# A two-helix minibinder against a 2TM domain-containing protein

We start with an 83-residue minibinder that lays two helices along its target, a 2TM domain-containing protein from Actinomycetes. Nothing here is measured in a lab: every structure and every outcome is computed.

The target: MHKSEKAMRWGLRIHLFWYVIANAAQVVLWAILTSDHFFWPLWSILGWGIGLLIHFLAIRSKFRSLARS

The starting design: SPEHDAMFKKMMPIVIRLLRLLKDILKNMPPGPNRDDLQAVIRLFFTISIAIVEEDPEFEDVVEELEEAEEEFEEVEEEVNSQ

The binder's first helix runs from target Trp10 past Phe17 to Val27. Its second reaches from target Trp30 and Phe39 to Leu52 and Phe56, and acidic binder residues meet the target's arginines. We compare each variant with the incumbent, the best design so far.

## Met11Phe, Leu19Ala and Phe45Tyr

We change binder methionine 11 to phenylalanine, leucine 19 to alanine and phenylalanine 45 to tyrosine. Met11 rests on target Ile14 and Phe17, Leu19 grazes Val20, and Phe45 meets Tyr19, Asn23 and Ile45.

This variant is predicted to be a far weaker hit. The model cannot place it confidently, so we have no contacts to apportion the blame.

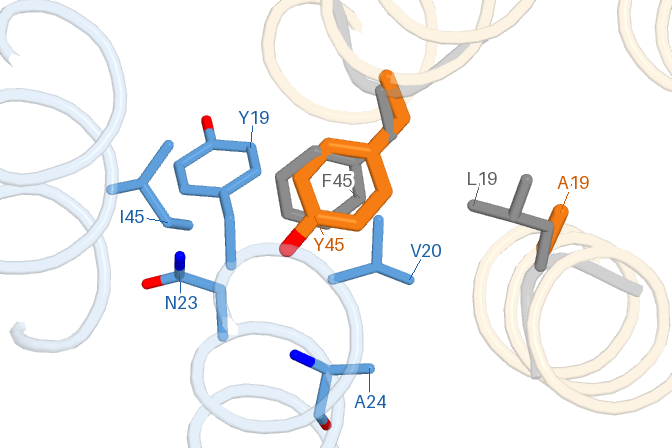
Phe45Tyr and Leu19Ala near target Tyr19, Val20 and Asn23, with old side chains gray, new ones orange and target residues blue. Each close-up shows one of several predicted models, with close polar atoms joined by dashes; the description keeps to bonds found in a majority of the models.

## Pro13Thr

Next we change binder proline 13 to threonine, in the first helix, where it has no steady target contact.

Should the binder carry this mutation, its predicted affinity rises, making it our new incumbent. Thr13 also stays off the target. Binder Phe8 gains target Trp10, while binder Asp5 loses its salt bridge to Arg13. Proline interrupts helical hydrogen bonding, so its removal may let the helix settle.

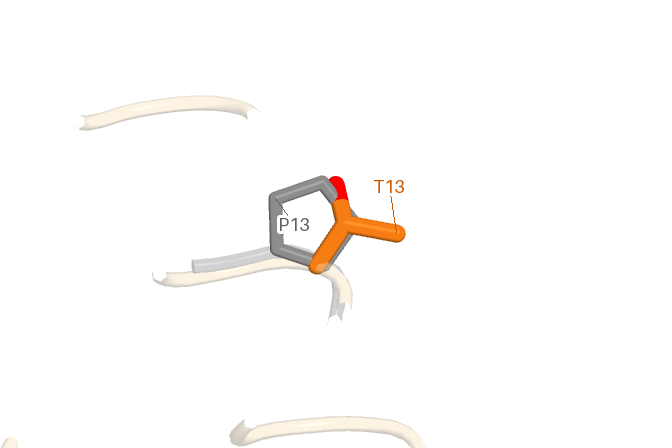
Pro13Thr, with no target residue near enough to draw.

## Ile52Phe

We take binder isoleucine 52 to phenylalanine. This second-helix residue nestles among target Leu12, Leu16, Leu52 and Phe56.

Per the model, binding moves downward. The ring keeps only Leu12 and Leu16, and binder Ile48 also loses target Leu52. The larger side chain probably fits this hollow poorly.

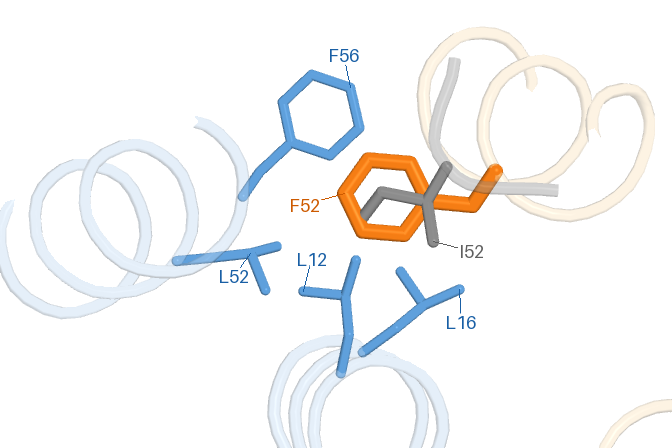
Ile52Phe among target Leu12, Leu16, Leu52 and Phe56.

## Phe8Tyr, Asp37Asn, Asp56Thr and Phe59Leu

Here we change binder phenylalanine 8 to tyrosine, aspartate 37 to asparagine, aspartate 56 to threonine and phenylalanine 59 to leucine. Phe8 touches target Trp10 and Arg13, Asp37 touches Phe39, Asp56 pairs with Arg9 and Arg13, and Phe59 leans on Arg13.

The variant is a weaker predicted hit. Tyr8 trades Arg13 for Phe17, Asn37 keeps Phe39, and Leu59 merely brushes Phe17. Neutral Thr56 forfeits both salt bridges, a plausible cost that we cannot separate from the rest.

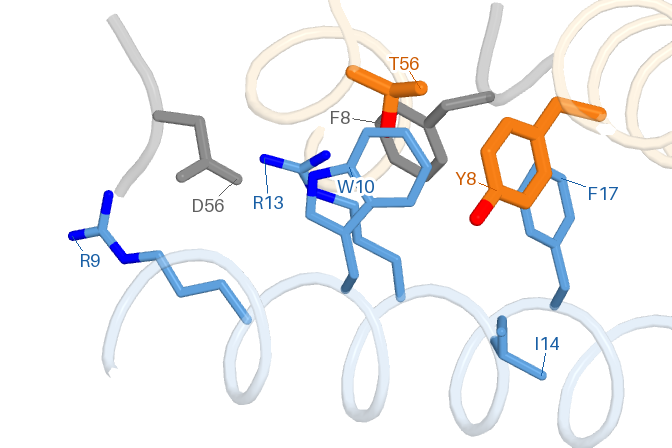
Phe8Tyr and Asp56Thr near target Arg9, Trp10, Arg13 and Phe17.

## Ser49Thr

Now we change binder serine 49 to threonine, where the second helix skims target Leu16 and Val20.

With this mutation, expected affinity holds about steady, and the incumbent stays. The added methyl group lets Thr49 rest on Leu16, apparently too small a gain to matter alone.

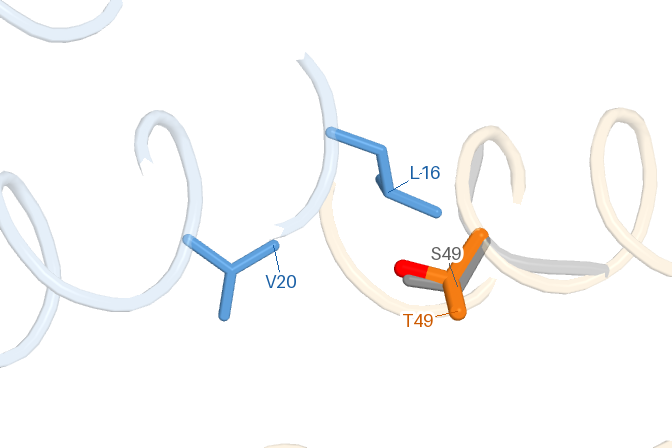
Ser49Thr beside target Leu16 and Val20.

## Lys23Arg, Asp37Leu and Ser49Thr

We combine binder lysine 23 to arginine, aspartate 37 to leucine and serine 49 to threonine. Lys23 has no regular target partner, Asp37 lies against target Phe39, and Ser49 skims Leu16 and Val20.

Modelled binding moves upward, and all three mutations carry forward. Arg23 stays clear, Leu37 keeps Phe39, Thr49 meets Leu16, and binder Ile25 gains target Val28 and Ala31. Leucine should suit an aromatic neighbour better than a charge does, but this variant does not isolate it.

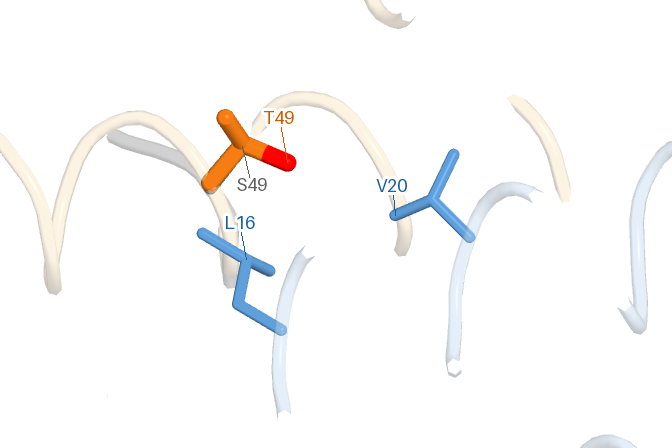
Ser49Thr, one of three mutations here, near target Leu16 and Val20.

## Phe8Leu, Met11Ile, Leu37Phe and Asp56Glu

Now we take binder phenylalanine 8 to leucine, methionine 11 to isoleucine, leucine 37 to phenylalanine and aspartate 56 to glutamate. Phe8 covers target Trp10 and Arg13, Met11 spans Trp10 and Phe17, Leu37 touches Phe39, and Asp56 bridges Arg9 and Arg13.

We get a far weaker predicted hit. Phe37 keeps Phe39, but Leu8 retains only Trp10, Glu56 only Arg13, and Ile11 just grazes Ile21. Binder Ile14 and Val15 both leave target Phe17, suggesting that the first helix has shifted.

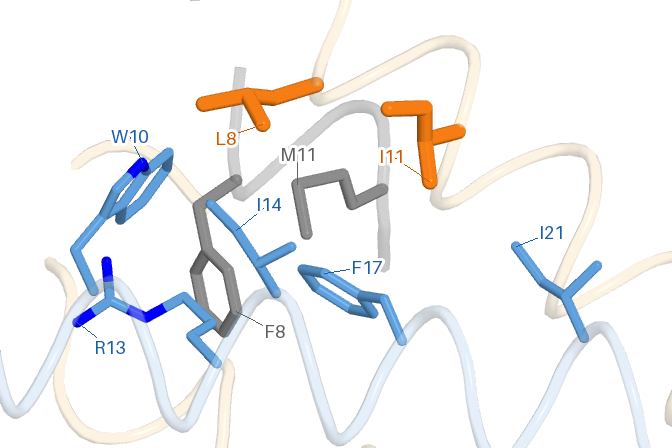
Met11Ile and Phe8Leu near target Trp10, Arg13, Phe17 and Ile21.

## Asp56Glu

We then try binder aspartate 56 to glutamate alone, in the loop facing target Arg9 and Arg13.

Should the binder carry it, computed affinity is about unchanged, and we keep the incumbent. Glu56 pairs only with Arg13, so one salt bridge seems enough. This mutation alone is unlikely to explain the previous fall.

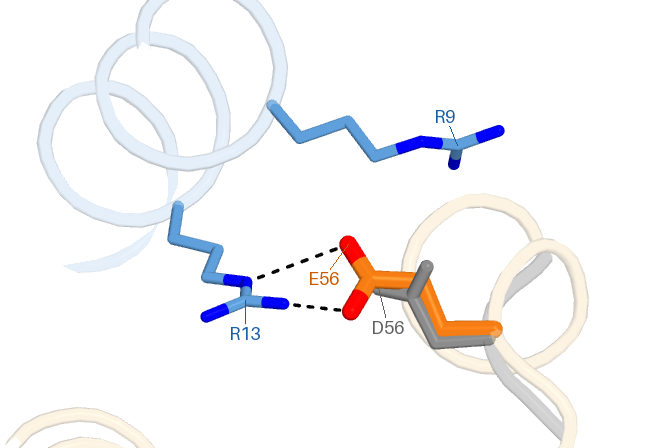
Asp56Glu facing target Arg9 and Arg13.

## Phe59Asp

Nearby, we change binder phenylalanine 59 to aspartate, replacing a ring that leans on target Arg13.

Per the model, binding moves neither up nor down, so Phe59 stays. Asp59 forms a salt bridge with Arg13 as binder Glu58 loses its own, and the exchange may simply cancel out.

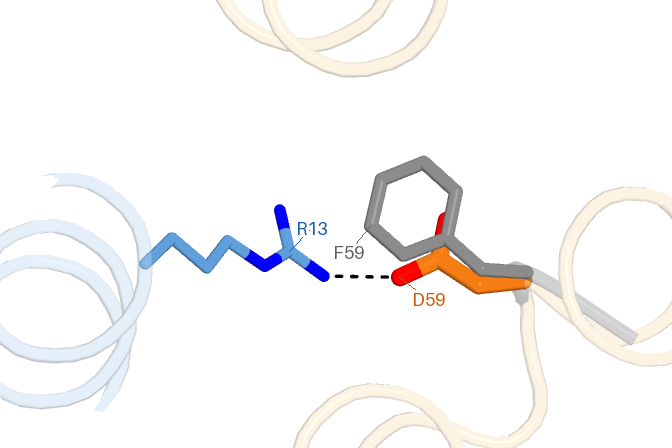
Phe59Asp beside target Arg13.

## Phe8Leu, Met11Val, Phe45Lys and Asp56Gln

We change binder phenylalanine 8 to leucine, methionine 11 to valine, phenylalanine 45 to lysine and aspartate 56 to glutamine. Phe8 and Met11 cover target Trp10, Arg13 and Phe17 between them, Phe45 touches Tyr19 and Ile45, and Asp56 engages Arg9 and Arg13.

The prediction is a far weaker hit, with no reliable bound structure. Shrinking two hydrophobic residues, putting a charge against a largely nonpolar surface and removing an acid could each contribute.

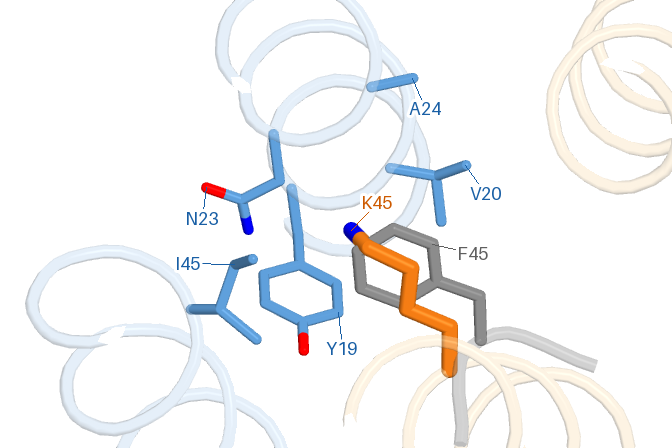
Phe45Lys near target Tyr19, Asn23 and Ile45.

## Ile52Leu

Next is binder isoleucine 52 to leucine, in the hollow formed by target Leu12, Leu16, Leu52 and Phe56.

With this isomer, predicted affinity falls. It keeps three partners but misses target Leu52, and binder Glu55 loses its salt bridge to Arg60. Since the size is unchanged, the position of the branch probably matters.

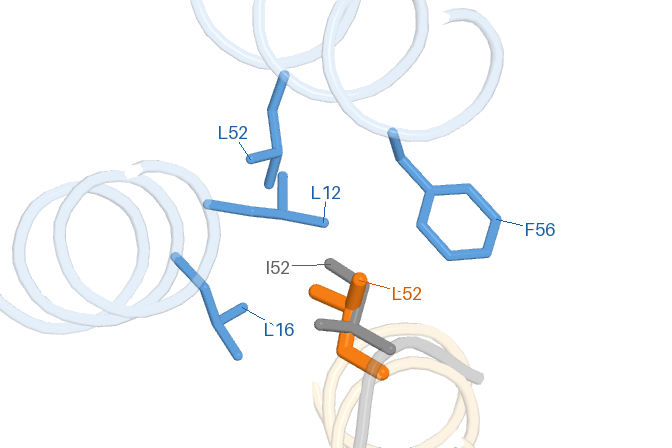
Ile52Leu among target Leu12, Leu16, Leu52 and Phe56.

## Leu38Tyr

We take binder leucine 38 to tyrosine, where the second helix lightly touches target Val27 and Phe39.

Modelled binding moves downward. Tyr38 reaches Val27 and Trp30, yet binder Met11, Leu22 and Ile25 lose target Trp10, Ala24 and Ala31, respectively. The ring may gain its contacts by nudging the first helix away.

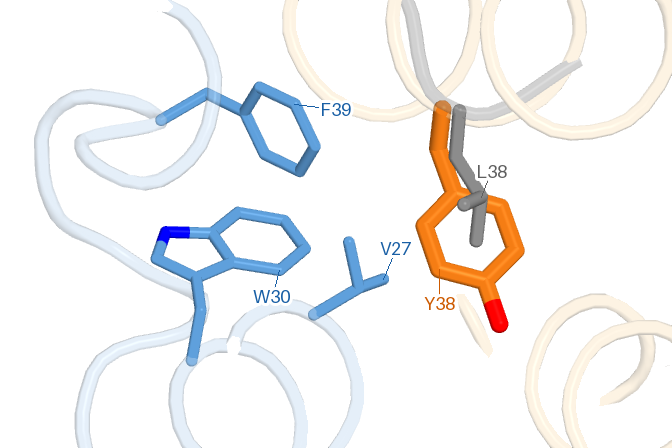
Leu38Tyr near target Val27, Trp30 and Phe39.

## Phe59Trp

Back in the loop, we change binder phenylalanine 59 to tryptophan, enlarging the ring against target Arg13.

This variant is a weaker predicted hit. Trp59 hardly reaches Arg13, and binder Glu58 loses its salt bridge there. The aspartate variant supplied a replacement bridge, which tryptophan cannot, and that may explain the difference.

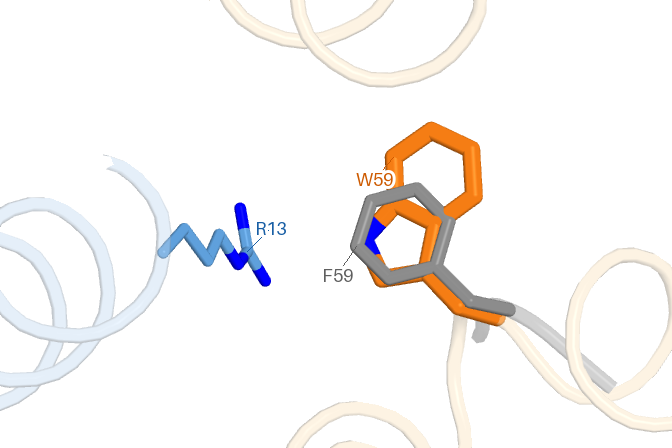
Phe59Trp beside target Arg13.

## Leu21Asn, Ile25Pro and Leu37Phe

We change binder leucine 21 to asparagine, isoleucine 25 to proline and leucine 37 to phenylalanine. Leu21 brushes target Val28, Ile25 sits on Val28 and Ala31, and Leu37 meets Phe39.

Should the binder carry all three, its expected affinity falls sharply. Phe37 keeps Phe39, but Asn21 leaves the target and Pro25 retains only Ala31. Proline may distort the first helix while asparagine removes hydrophobic support, though neither is tested alone.

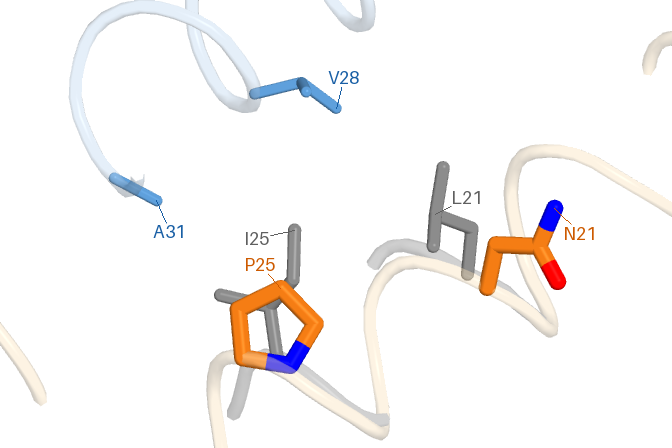
Ile25Pro and Leu21Asn near target Val28 and Ala31.

## Val41Ala

Now we change binder valine 41 to alanine, where the second helix presses on target Phe39 and Ile45.

Per the model, binding moves upward, and we adopt Ala41. It scarcely touches either partner, but binder Leu37 gains target Phe38 and Leu42, and binder Asn34 swaps a backbone hydrogen bond from target Ser35 to Phe39. The smaller residue probably lets its neighbours approach the target's loop.

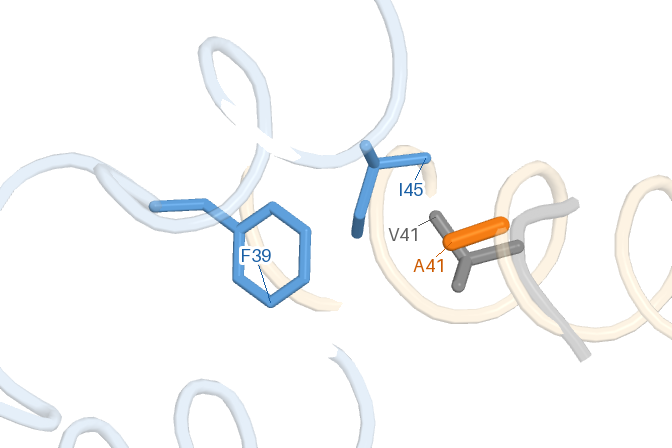
Val41Ala beside target Phe39 and Ile45.

## His4Met, Asp24Glu, Ile42Leu and Phe59Thr

We combine binder histidine 4 to methionine, aspartate 24 to glutamate, isoleucine 42 to leucine and phenylalanine 59 to threonine. His4 rests on target Trp10, Phe59 now only grazes Arg13, and the other two lack steady target contacts.

This is a stronger predicted hit and becomes the incumbent. Met4 reaches both Lys6 and Trp10, Thr59 still grazes Arg13, and Glu24 and Leu42 remain off the target. Binder Glu55 gains a salt bridge to target Arg64. Methionine's flexible reach may help, but the credit belongs to the group.

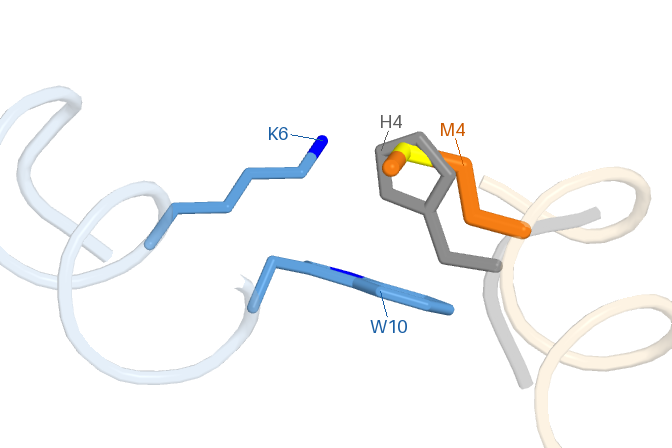
His4Met near target Lys6 and Trp10.

## Ile52Tyr

We change binder isoleucine 52 to tyrosine, again among target Leu12, Leu16, Leu52 and Phe56.

With this mutation, computed affinity falls steeply. Tyr52 keeps only Leu12 and Leu16, and binder Ala51 also loses Phe56. All three replacements here lose target Leu52, suggesting that isoleucine's shape fits especially well.

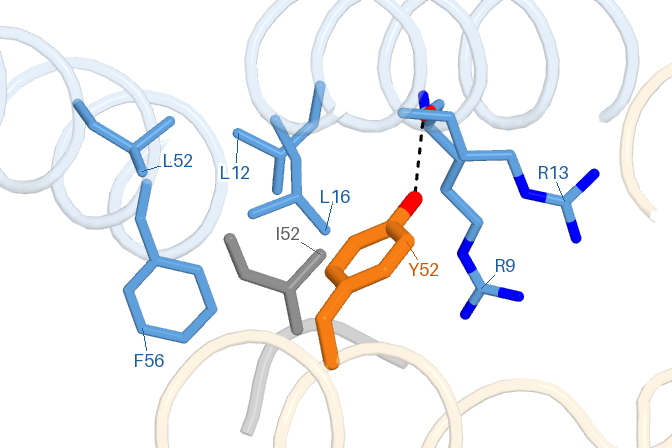
Ile52Tyr near target Leu12, Leu16, Leu52 and Phe56.

## What this target wants

Our best design is the variant that added Met4, Glu24, Leu42 and Thr59 to the earlier Thr13, Arg23, Leu37, Thr49 and Ala41. It has a confidently modelled interface and is predicted to bind far better than the start.

The final design: SPEMDAMFKKMMTIVIRLLRLLREILKNMPPGPNRDLLQAALRLFFTITIAIVEEDPETEDVVEELEEAEEEFEEVEEEVNSQ

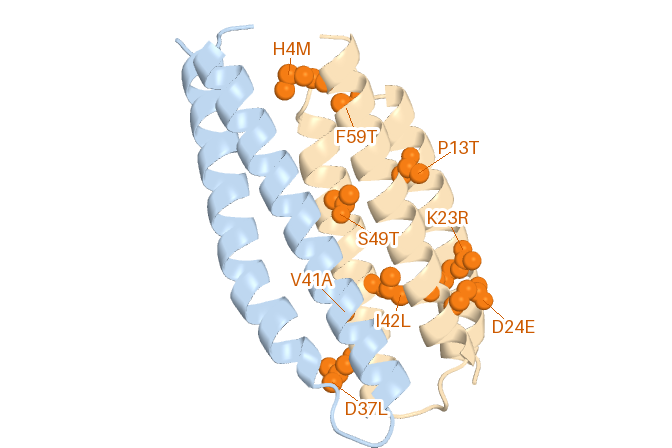
The final complex, with the target pale blue, the binder pale orange and side chains that differ from the start as orange spheres.

The predictions favor a long, closely fitted hydrophobic face. On the binder's first helix, Met4, Phe8 and Met11 gather around target Trp10, while Val15, Leu18, Leu22 and Ile25 follow the surface from Phe17 to Ala31. On the second, Asn34 hydrogen-bonds to the target's loop, Leu37 lies against that loop's aromatic rings, and Phe45 covers target Tyr19 and Ile45. Acids at binder positions 55 and 56 complement the target's arginines, with aspartate or glutamate serving at 56.

The clearest preferences, from single mutations, are isoleucine at binder position 52, small alanine at 41 and threonine over proline at 13. The predictions argue against rings at 52, tyrosine at 38 and tryptophan at 59. They also caution against disturbing positions 8, 11, 21, 25 and 45, although those change only in groups.